The binder covers an exposed strand edge of an alpha/beta fold hydrolase from Janthinobacterium, along with the helices and loops around it.

Target sequence: MGQPAIIGHSLGGFLALKMAIDHPAQTGKLVIVDSLPALGATQLPSITPPQLQAMSTQMQTAMRAQDDVTYAASQRRAVSGMASAPADVERIIGWGQRSNRETVIKAMGTLIASDLRQDVAKVQSPTLVLGTWIAYKDYAPRTAIEATFQQQYAQLPGVKVALADTARHFIMYDQPDWMYARIEQFLD

Starting binder, a 94-residue minibinder: MEKVISKDEAKSISKLLSKGDILAYFATSSGGYVALVKYKGKLYIIMSFPFENLSPEEQLEEIKNMIEEAPNLDNKKEIIKIVEEAWKELLKKS

The predicted pose of the binder on its target:
Amino acid sequence: MGQPAIIGHSLGGFLALKMAIDHPAQTGKLVIVDSLPALGATQLPSITPPQLQAMSTQMQTAMRAQDDVTYAASQRRAVSGMASAPADVERIIGWGQRSNRETVIKAMGTLIASDLRQDVAKVQSPTLVLGTWIAYKDYAPRTAIEATFQQQYAQLPGVKVALADTARHFIMYDQPDWMYARIEQFLD
Amino acid sequence: MEKVISKDEAKSISKLLSKGDILAYFATSSGGYVALVKYKGKLYIIMSFPFENLSPEEQLEEIKNMIEEAPNLDNKKEIIKIVEEAWKELLKKS
């Protein structure tokens, strides 16, 4: 009755997963928008926790060593593939420019170092995962990316996974009506 | 300096925010937000891209304050505990 439904996008998706894992009796329906329980394991599913930690430490060290110009350029490159319309890309770039650099580095480090693939077995709430694939079309077919999402969430009981056909990471900009319809249908 | 965007701006970011009663929200020009929304008798926590021009500690305190100040919200202590633990884990040193 007083259990909140939780909707999280990107880093908000990681937070949503952690809340539902750590407090399964106190969380309601869960919607995860384009986030994985083990982002650092996508290229090597068998990667170990020490290897994830090493990867995270190496990334954070490299990010902290960049001068301001190099850091800004690398963040712009990372964001440029996250939305389709140039105006949306520039908006997201602007958000990154206004973000606290150390907070970004720490959050990205945590995402890379974390492996929640087994921990999601603790989730008791119905869960919907909305994913994207189009940014990876030159490297893998839609079915392979869908399989990656399914494998990543395999331990979450009863999880439903749906991939947007054409949206990049920011589904709320690229396919807003599809996203909201899927979420609204699931939460009804 | 304004750290929090208006309720109307928050509603334009997400249709779920426009469909319910916003009980509390924390949102910045840095695009991050956390919102507590009541819709059809149910509570929703909506979170997106939580980067902003605040330190990790300041972000957590703002989120706790917004929940504490939310009108007509039951279980504030439980919600604050859940959010606080997740945020501390996200931003702890690694």
């Amino acid at each position: 009755m007083g259990q909140p439904a939780i909707i999280g996008h990107s880093l908000g998706g990681f937070l949503a997963l952690k809340m539902a894992i750590d407090h399964p009796a106190q969380t309601g329906k869960l919607v995860i928008v384009d986030s994985l329980p083990a982002l650092g394991a996508t290229q090597l599913p068998s990667i170990t926790p020490p290897q994830l930690q090493a990867m995270s430490t190496q990334m954070q060290t490299a990010m902290r060593a960049q001068d301001d110009v190099t850091y800004a350029a690398s963040q712009r490159r990372a964001v440029s593939g996250m939305a389709s319309a140039p105006a949306d890309v520039e908006r997201i770039i602007g958000w990154g420019q206004r973000s606290n650099r150390e907070t970004v580095i720490k959050a990205m480090g945590t995402l890379i170092a974390s492996d929640l693939r087994q921990d999601v077995a603790k989730v008791q709430s119905p869960t919907l995962v909305l994913g994207t694939w189009i940014a990876y079309k030159d490297y893998a077919p839609r079915t392979a990316i869908e399989a990656t999402f399914q494998q990543q969430y395999a331990q979450l009981p009863g999880v439903k996974v749906a991939l947007a056909d054409t949206a990049r990471h920011f589904i709320m900009y690229d396919q807003p009506d599809w996203m909201y319809a899927r979420i609204e249908q699931f939460l009804d | 300096m304004e750290k929090v965007i208006s309720k109307d701006e928050a509603k334009s970011i997400s249709k779920l925010l426009s469909k319910g009663d916003i009980l509390a929200y924390f949102a910045t020009s840095s695009g991050g937000y956390v919102a507590l929304v009541k819709y059809k008798g149910k509570l929703y926590i909506i979170m997106s891209f939580p980067f902003e021009n605040l330190s990790p500690e300041e972000q957590l305190e703002e989120i706790k304050n917004m929940i504490e100040e939310a009108p007509n919200l039951d279980n504030k202590k439980e919600i604050i505990k859940i959010v606080e633990e997740a945020w501390k884990e996200l931003l702890k040193k690694s």

In the starting complex, the binder's third strand pairs with the target strand running from Ala5 to His9. The binder's fourth helix lies across target residues including Leu15, Met19 and Thr110, and the loop after its third strand reaches the target near Asn100. All structures and binding outcomes here are computed estimates, and none has been measured. Each mutant carries one swap in the binder and is compared with the parent, the best design up to that point.

Problem: What does Tyr44Glu do in the binder's third strand?

Solution: Predicted binding is much weaker. Tyr44 rests against the target's Ala5 and Leu187, whereas the Glu mutant yields no reliable model of the complex. A carboxylate is probably a poor substitute for an aromatic ring beside these nonpolar side chains.

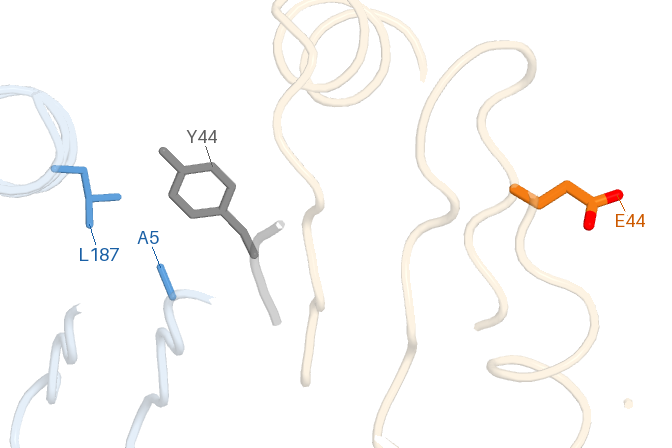
Tyr44Glu is laid onto the parent's pose near Ala5 and Leu187, with the old side chain gray, the new one orange and target residues blue. Here and below, any dashes link polar atoms that lie close in one sampled model; some don't hold up in repeat predictions, and the text doesn't count them.

Problem: How does Met47Ser, further along that strand, fare?

Solution: It is expected to hurt badly. Met47 forms backbone hydrogen bonds with the target's Ile7 and His9, while its side chain lies among Leu15, Ala16 and Met19. With Ser, the binder cannot be placed with confidence, presumably because a short, polar side chain leaves that hydrophobic space unfilled.

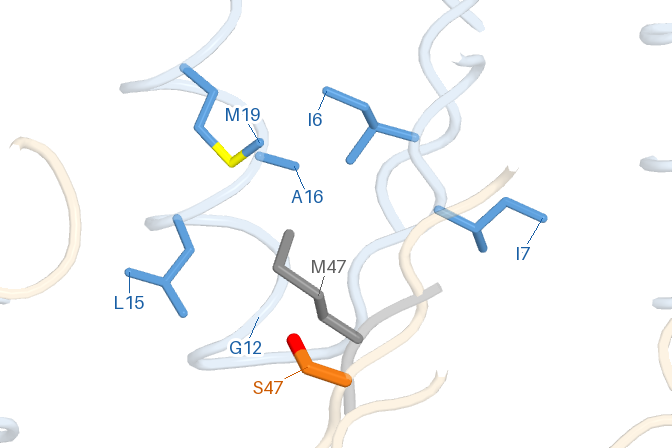
Met47Ser is shown with target residues including Leu15, Ala16 and Met19.

Problem: What follows from Leu90Asn in the fourth helix?

Solution: Predicted binding is sharply reduced. Leu90 nestles against the target's Phe14, Leu15, Ala107 and Thr110, with a backbone hydrogen bond to Thr110. The mutant has no dependable bound structure. Asn is close to Leu in size, so the likely cost is putting an amide into a largely greasy patch.

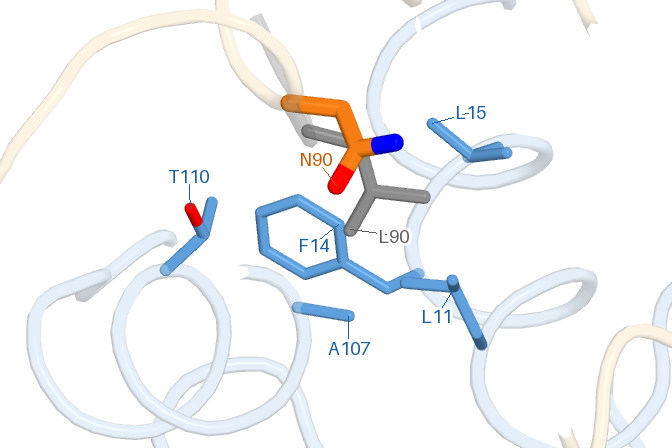
Leu90Asn is shown with the target's Leu11, Phe14, Leu15, Ala107 and Thr110.

Problem: What is the effect of Gly31Tyr in the second strand?

Solution: The mutant is predicted to bind far more weakly. Gly31 only grazes the target's Trp95, and with Tyr no convincing complex emerges. So light a contact explains little, though the ring may lack room, or the binder's fold may need glycine's flexibility.

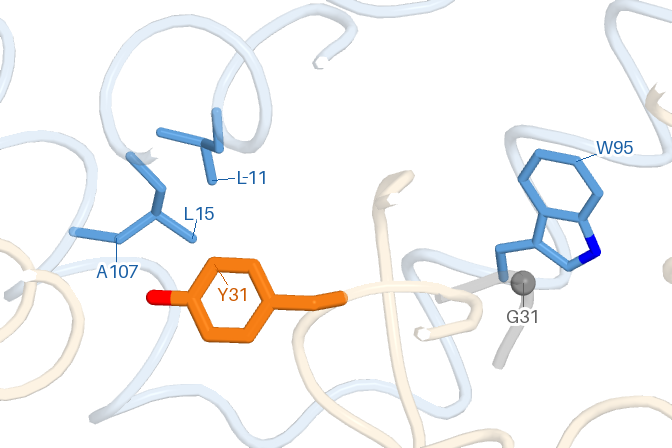
Gly31Tyr is laid onto the parent's pose near the target's Leu11, Leu15, Trp95 and Ala107.

Problem: What happens with Pro56Leu in the third helix?

Solution: Predicted binding is greatly improved, and this mutant becomes the parent. Pro56 merely brushes the target's Thr103, but Leu56 settles against both Thr103 and Lys106. Its longer side chain plausibly reaches the methyl group of the threonine and the hydrocarbon stem of the lysine.

The rest of the interface shifts too. The binder's Leu54 gains a backbone hydrogen bond to Thr103, and its Met47 and Lys81 now touch the target's Gly12 and His23, respectively. The gain comes despite lost contacts, including the salt bridge from binder Lys15 to target Asp177.

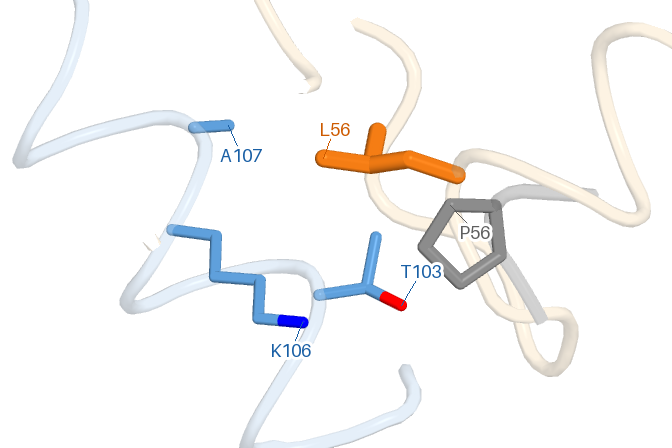
Pro56Leu is shown with the target's Thr103, Lys106 and Ala107.

Problem: With Leu56 in place, what does Ile45Val do in the third strand?

Solution: A large loss of binding is predicted. Ile45 contacts the target's Pro4 and Ile6 and makes backbone hydrogen bonds with Ala5 and Ile7. The Val mutant finds no trustworthy placement. Val suits strands and is just one carbon smaller, so the fit may be exacting, although the contacts hardly account for so large an effect.

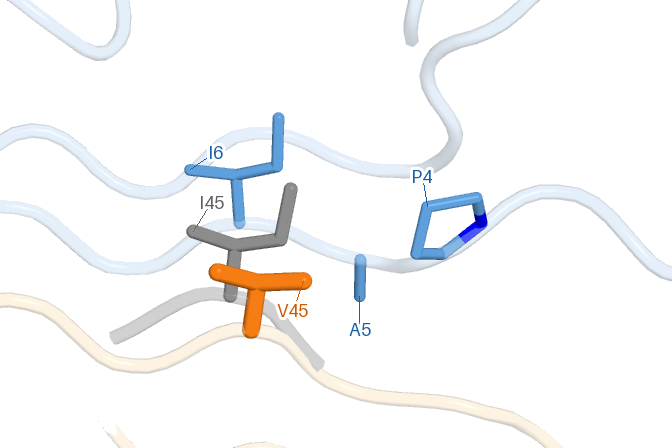
Ile45Val is shown with the target's Pro4, Ala5 and Ile6.

Problem: How does the loop swap Ser30Met compare with the parent?

Solution: Predicted binding is weaker. In the parent, Ser30 hydrogen-bonds to the backbone of the target's Arg98. Met30 gives that up and leans on the target's Gly96 and Ser99, while the binder's Ser29 rearranges its own hydrogen bonds. The added bulk apparently does not repay the loss of a well-placed hydroxyl.

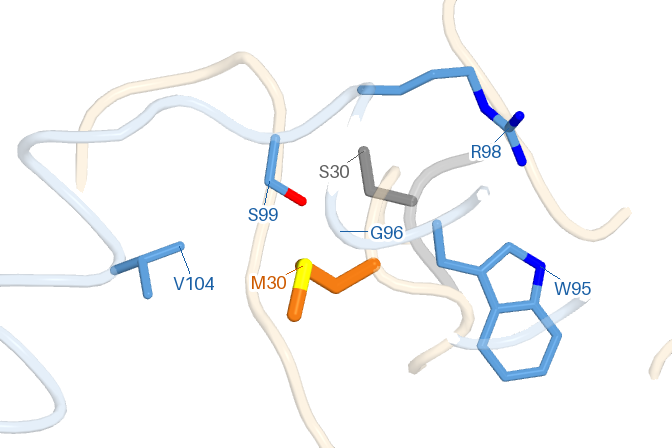
Ser30Met is shown with target residues including Gly96, Arg98 and Ser99.

Problem: What comes of Ala86Asn in the fourth helix?

Solution: It is expected to hurt considerably. Asn86 touches the target's Lys18 and Met19 just as Ala86 does, but three other binder contacts disappear: Met47 with Gly12, Lys81 with His23 and Val83 with Met19. The larger, polar side chain may nudge the helix away, and Asn also favors helices less than Ala.

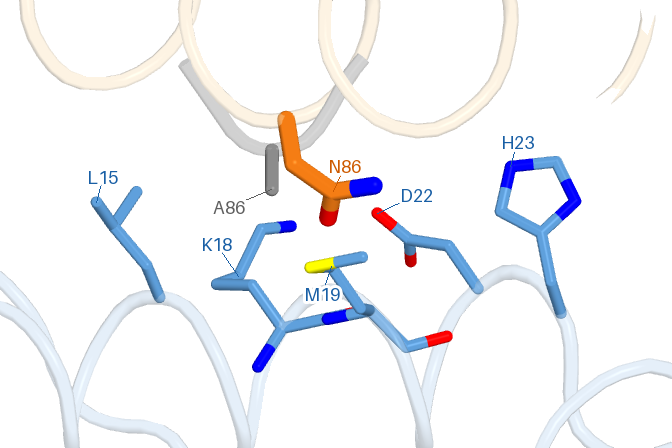
Ala86Asn is shown with target residues including Lys18, Met19 and His23.

Problem: What does Leu90Tyr do one helical turn further on?

Solution: Predicted binding is reduced. In this parent, Leu90 touches the target's Leu11, Leu15 and Thr110. Tyr90 keeps these, adds Phe14 and Ala107, and hydrogen-bonds to the Ala107 backbone. However, the binder's Glu89 loses its contact with Phe14 and its salt bridge to Lys18. Taken with the Asn mutant, this suggests a site suited to a medium-sized nonpolar side chain.

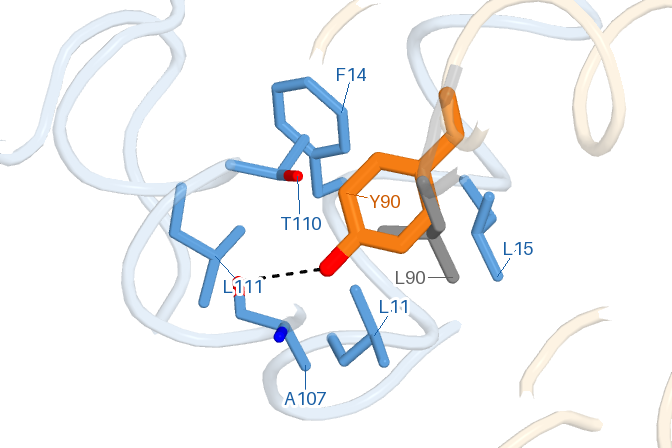
Leu90Tyr is shown with target residues including Leu11, Phe14, Leu15, Ala107 and Thr110.

Problem: How does the third strand respond to Met47Lys?

Solution: Predicted binding falls steeply. Met47 sits against the target's Gly12, Leu15, Ala16 and Met19, and with Lys the modelled complex becomes unreliable. Lys has the length that Ser lacks but would bury a charge, so the position seems to need both reach and hydrophobicity.

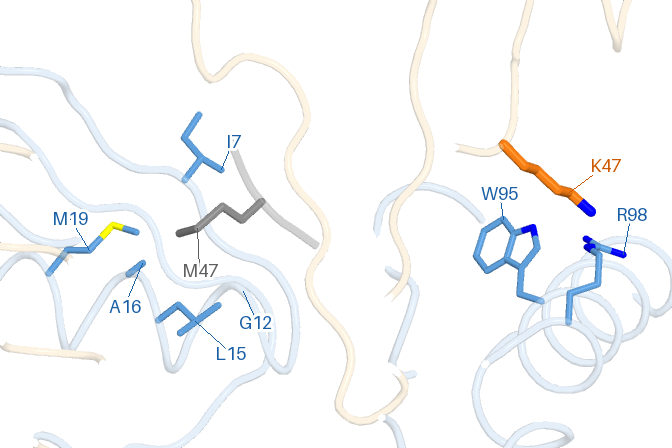
Met47Lys is laid onto the parent's pose near target residues including Gly12, Leu15, Ala16 and Met19.

Problem: What is the outcome of Ile45Asn?

Solution: Here predicted binding is far weaker. The packing of Ile45 against the target's Pro4 and Ile6 gives way to a model with no settled position for the binder. Like Val, Asn probably fails to reproduce the shape of Ile, and it adds polarity besides.

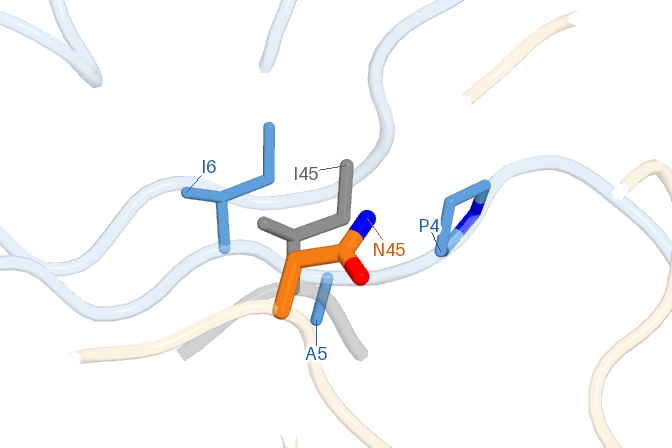
Ile45Asn is shown with the target's Pro4, Ala5 and Ile6.

Problem: What does Glu52Gln do in the loop after the third strand?

Solution: The swap is expected to help, and the mutant, now carrying Pro56Leu+Glu52Gln, becomes the parent. Gln52 keeps the backbone hydrogen bond that Glu52 makes with the target's Asn100 and adds contact with Thr103. The binder's Ser48 also draws up against the target's His9. A neutral amide likely sheds water more readily than a carboxylate, letting it lie closer to the surface.

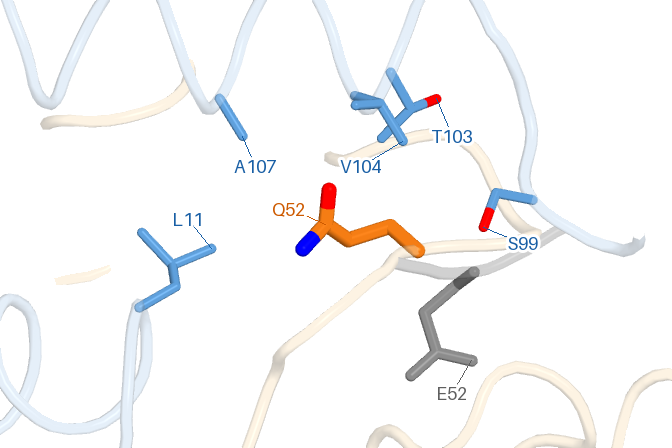
Glu52Gln is shown with target residues including Ser99, Thr103 and Val104.

Problem: Where does Ile45His leave the design?

Solution: Predicted binding is heavily reduced. Ile45 fits beside the target's Pro4 and Ile6, but His gives no credible bound arrangement. Smaller, polar and ring-shaped replacements all fare poorly here, which points to a need for the particular size and shape of Ile.

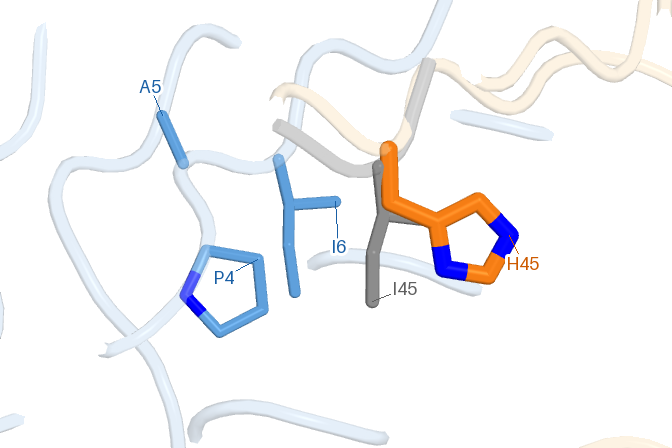
Ile45His is shown with the target's Pro4, Ala5 and Ile6.

Problem: What results from Ile82Met in the fourth helix?

Solution: Predicted binding is essentially unchanged, so the parent stays. Met82 retains the contacts of Ile82 with the target's Met19 and His23 and extends to Pro4 and Gln26. Meanwhile, binder Ala86 loses touch with Met19, and binder Glu85 comes near the like-charged Asp22 of the target. These gains and losses may cancel.

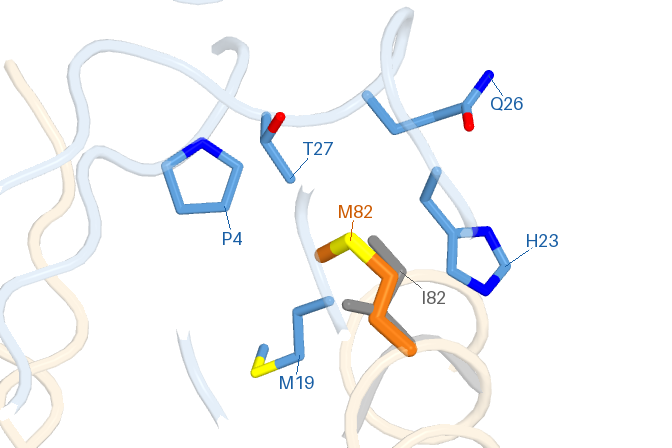
Ile82Met is shown with target residues including Pro4, Met19, His23 and Gln26.

Problem: What about Val83Leu next door?

Solution: It is expected to make little difference and is not kept. Both side chains meet the target's Met19, although binder Lys81 slips away from His23 in the mutant. Either aliphatic residue seems adequate.

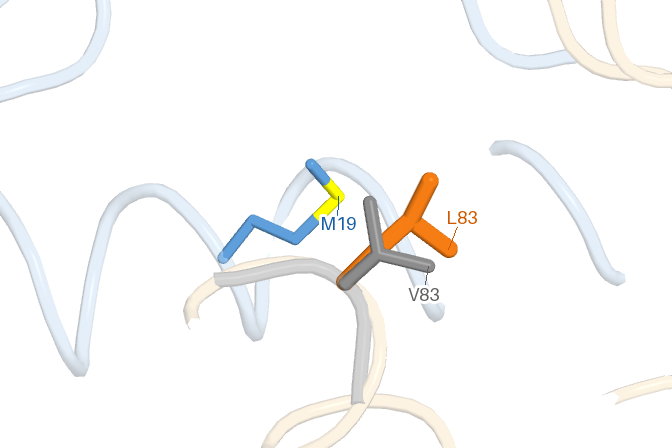
Val83Leu is shown with the target's Met19.

Problem: How does Leu43Asp affect the third strand's hold on the target?

Solution: Predicted binding stays about level, and Leu is retained. Asp43 loses the contacts of Leu43 with the target's Met1 and Pro4 but preserves the backbone hydrogen bond to Ala5. Near the target's chain end, the side chain is probably exposed enough to carry a charge.

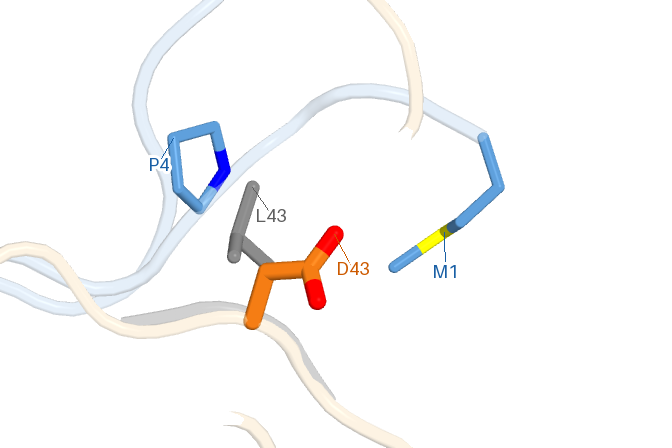
Leu43Asp is shown with the target's Met1 and Pro4.

Problem: What does Pro50Ile change in the loop after that strand?

Solution: There is no clear change in predicted binding, and the parent stands. Pro50 touches the target's Trp95 and Phe170, while Ile50 touches only Phe170. Neither the proline ring nor its contact with Trp95 appears essential.

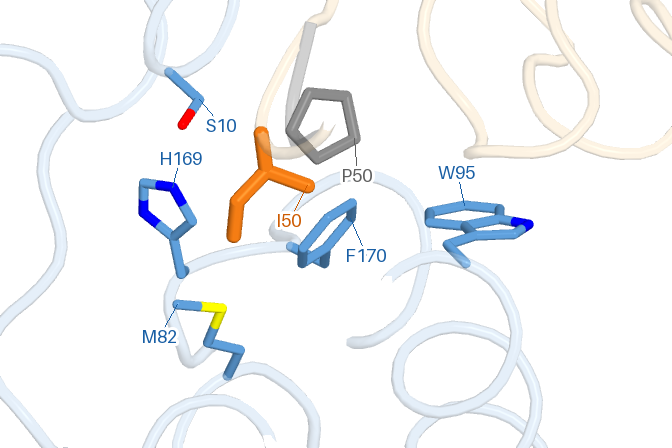
Pro50Ile is shown with target residues including Trp95 and Phe170.

The best design overall is Pro56Leu+Glu52Gln, with a confidently modelled interface and much stronger predicted binding than the start.

Final binder: MEKVISKDEAKSISKLLSKGDILAYFATSSGGYVALVKYKGKLYIIMSFPFQNLSLEEQLEEIKNMIEEAPNLDNKKEIIKIVEEAWKELLKKS

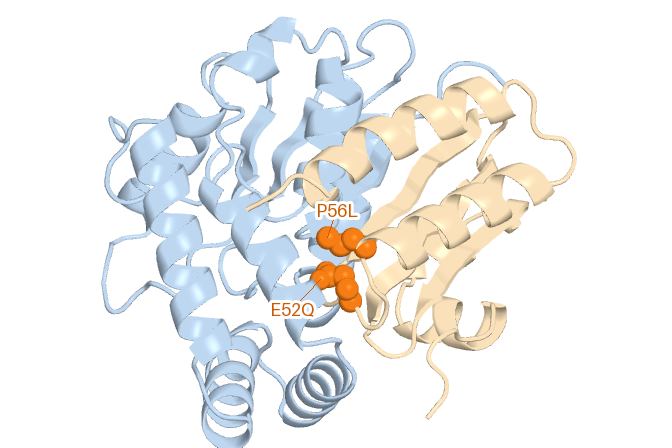
The final complex is shown with the target pale blue, the binder pale orange and the changed side chains, Gln52 and Leu56, as orange spheres.

For this target, the predictions favor a binder strand paired with the edge from Ala5 to His9 and anchored by three side chains: Tyr44 against the target's Ala5 and Leu187, Ile45 against Pro4 and Ile6, and Met47 among Leu15, Ala16 and Met19. In the binder's fourth helix, they favor a small Ala86 and an aliphatic Leu90. Around the target's Thr103, they prefer a hydrophobic Leu56 and a neutral Gln52 from the binder, while binder Ser30 supplies a hydroxyl to the Arg98 backbone.

Binder positions 43, 50, 82 and 83 tolerate the swaps tried, with no predicted gain. The predictions argue against polar or charged replacements at the hydrophobic anchors, even modest trimming of Ile45, and extra bulk at binder positions 30, 31, 86 and 90.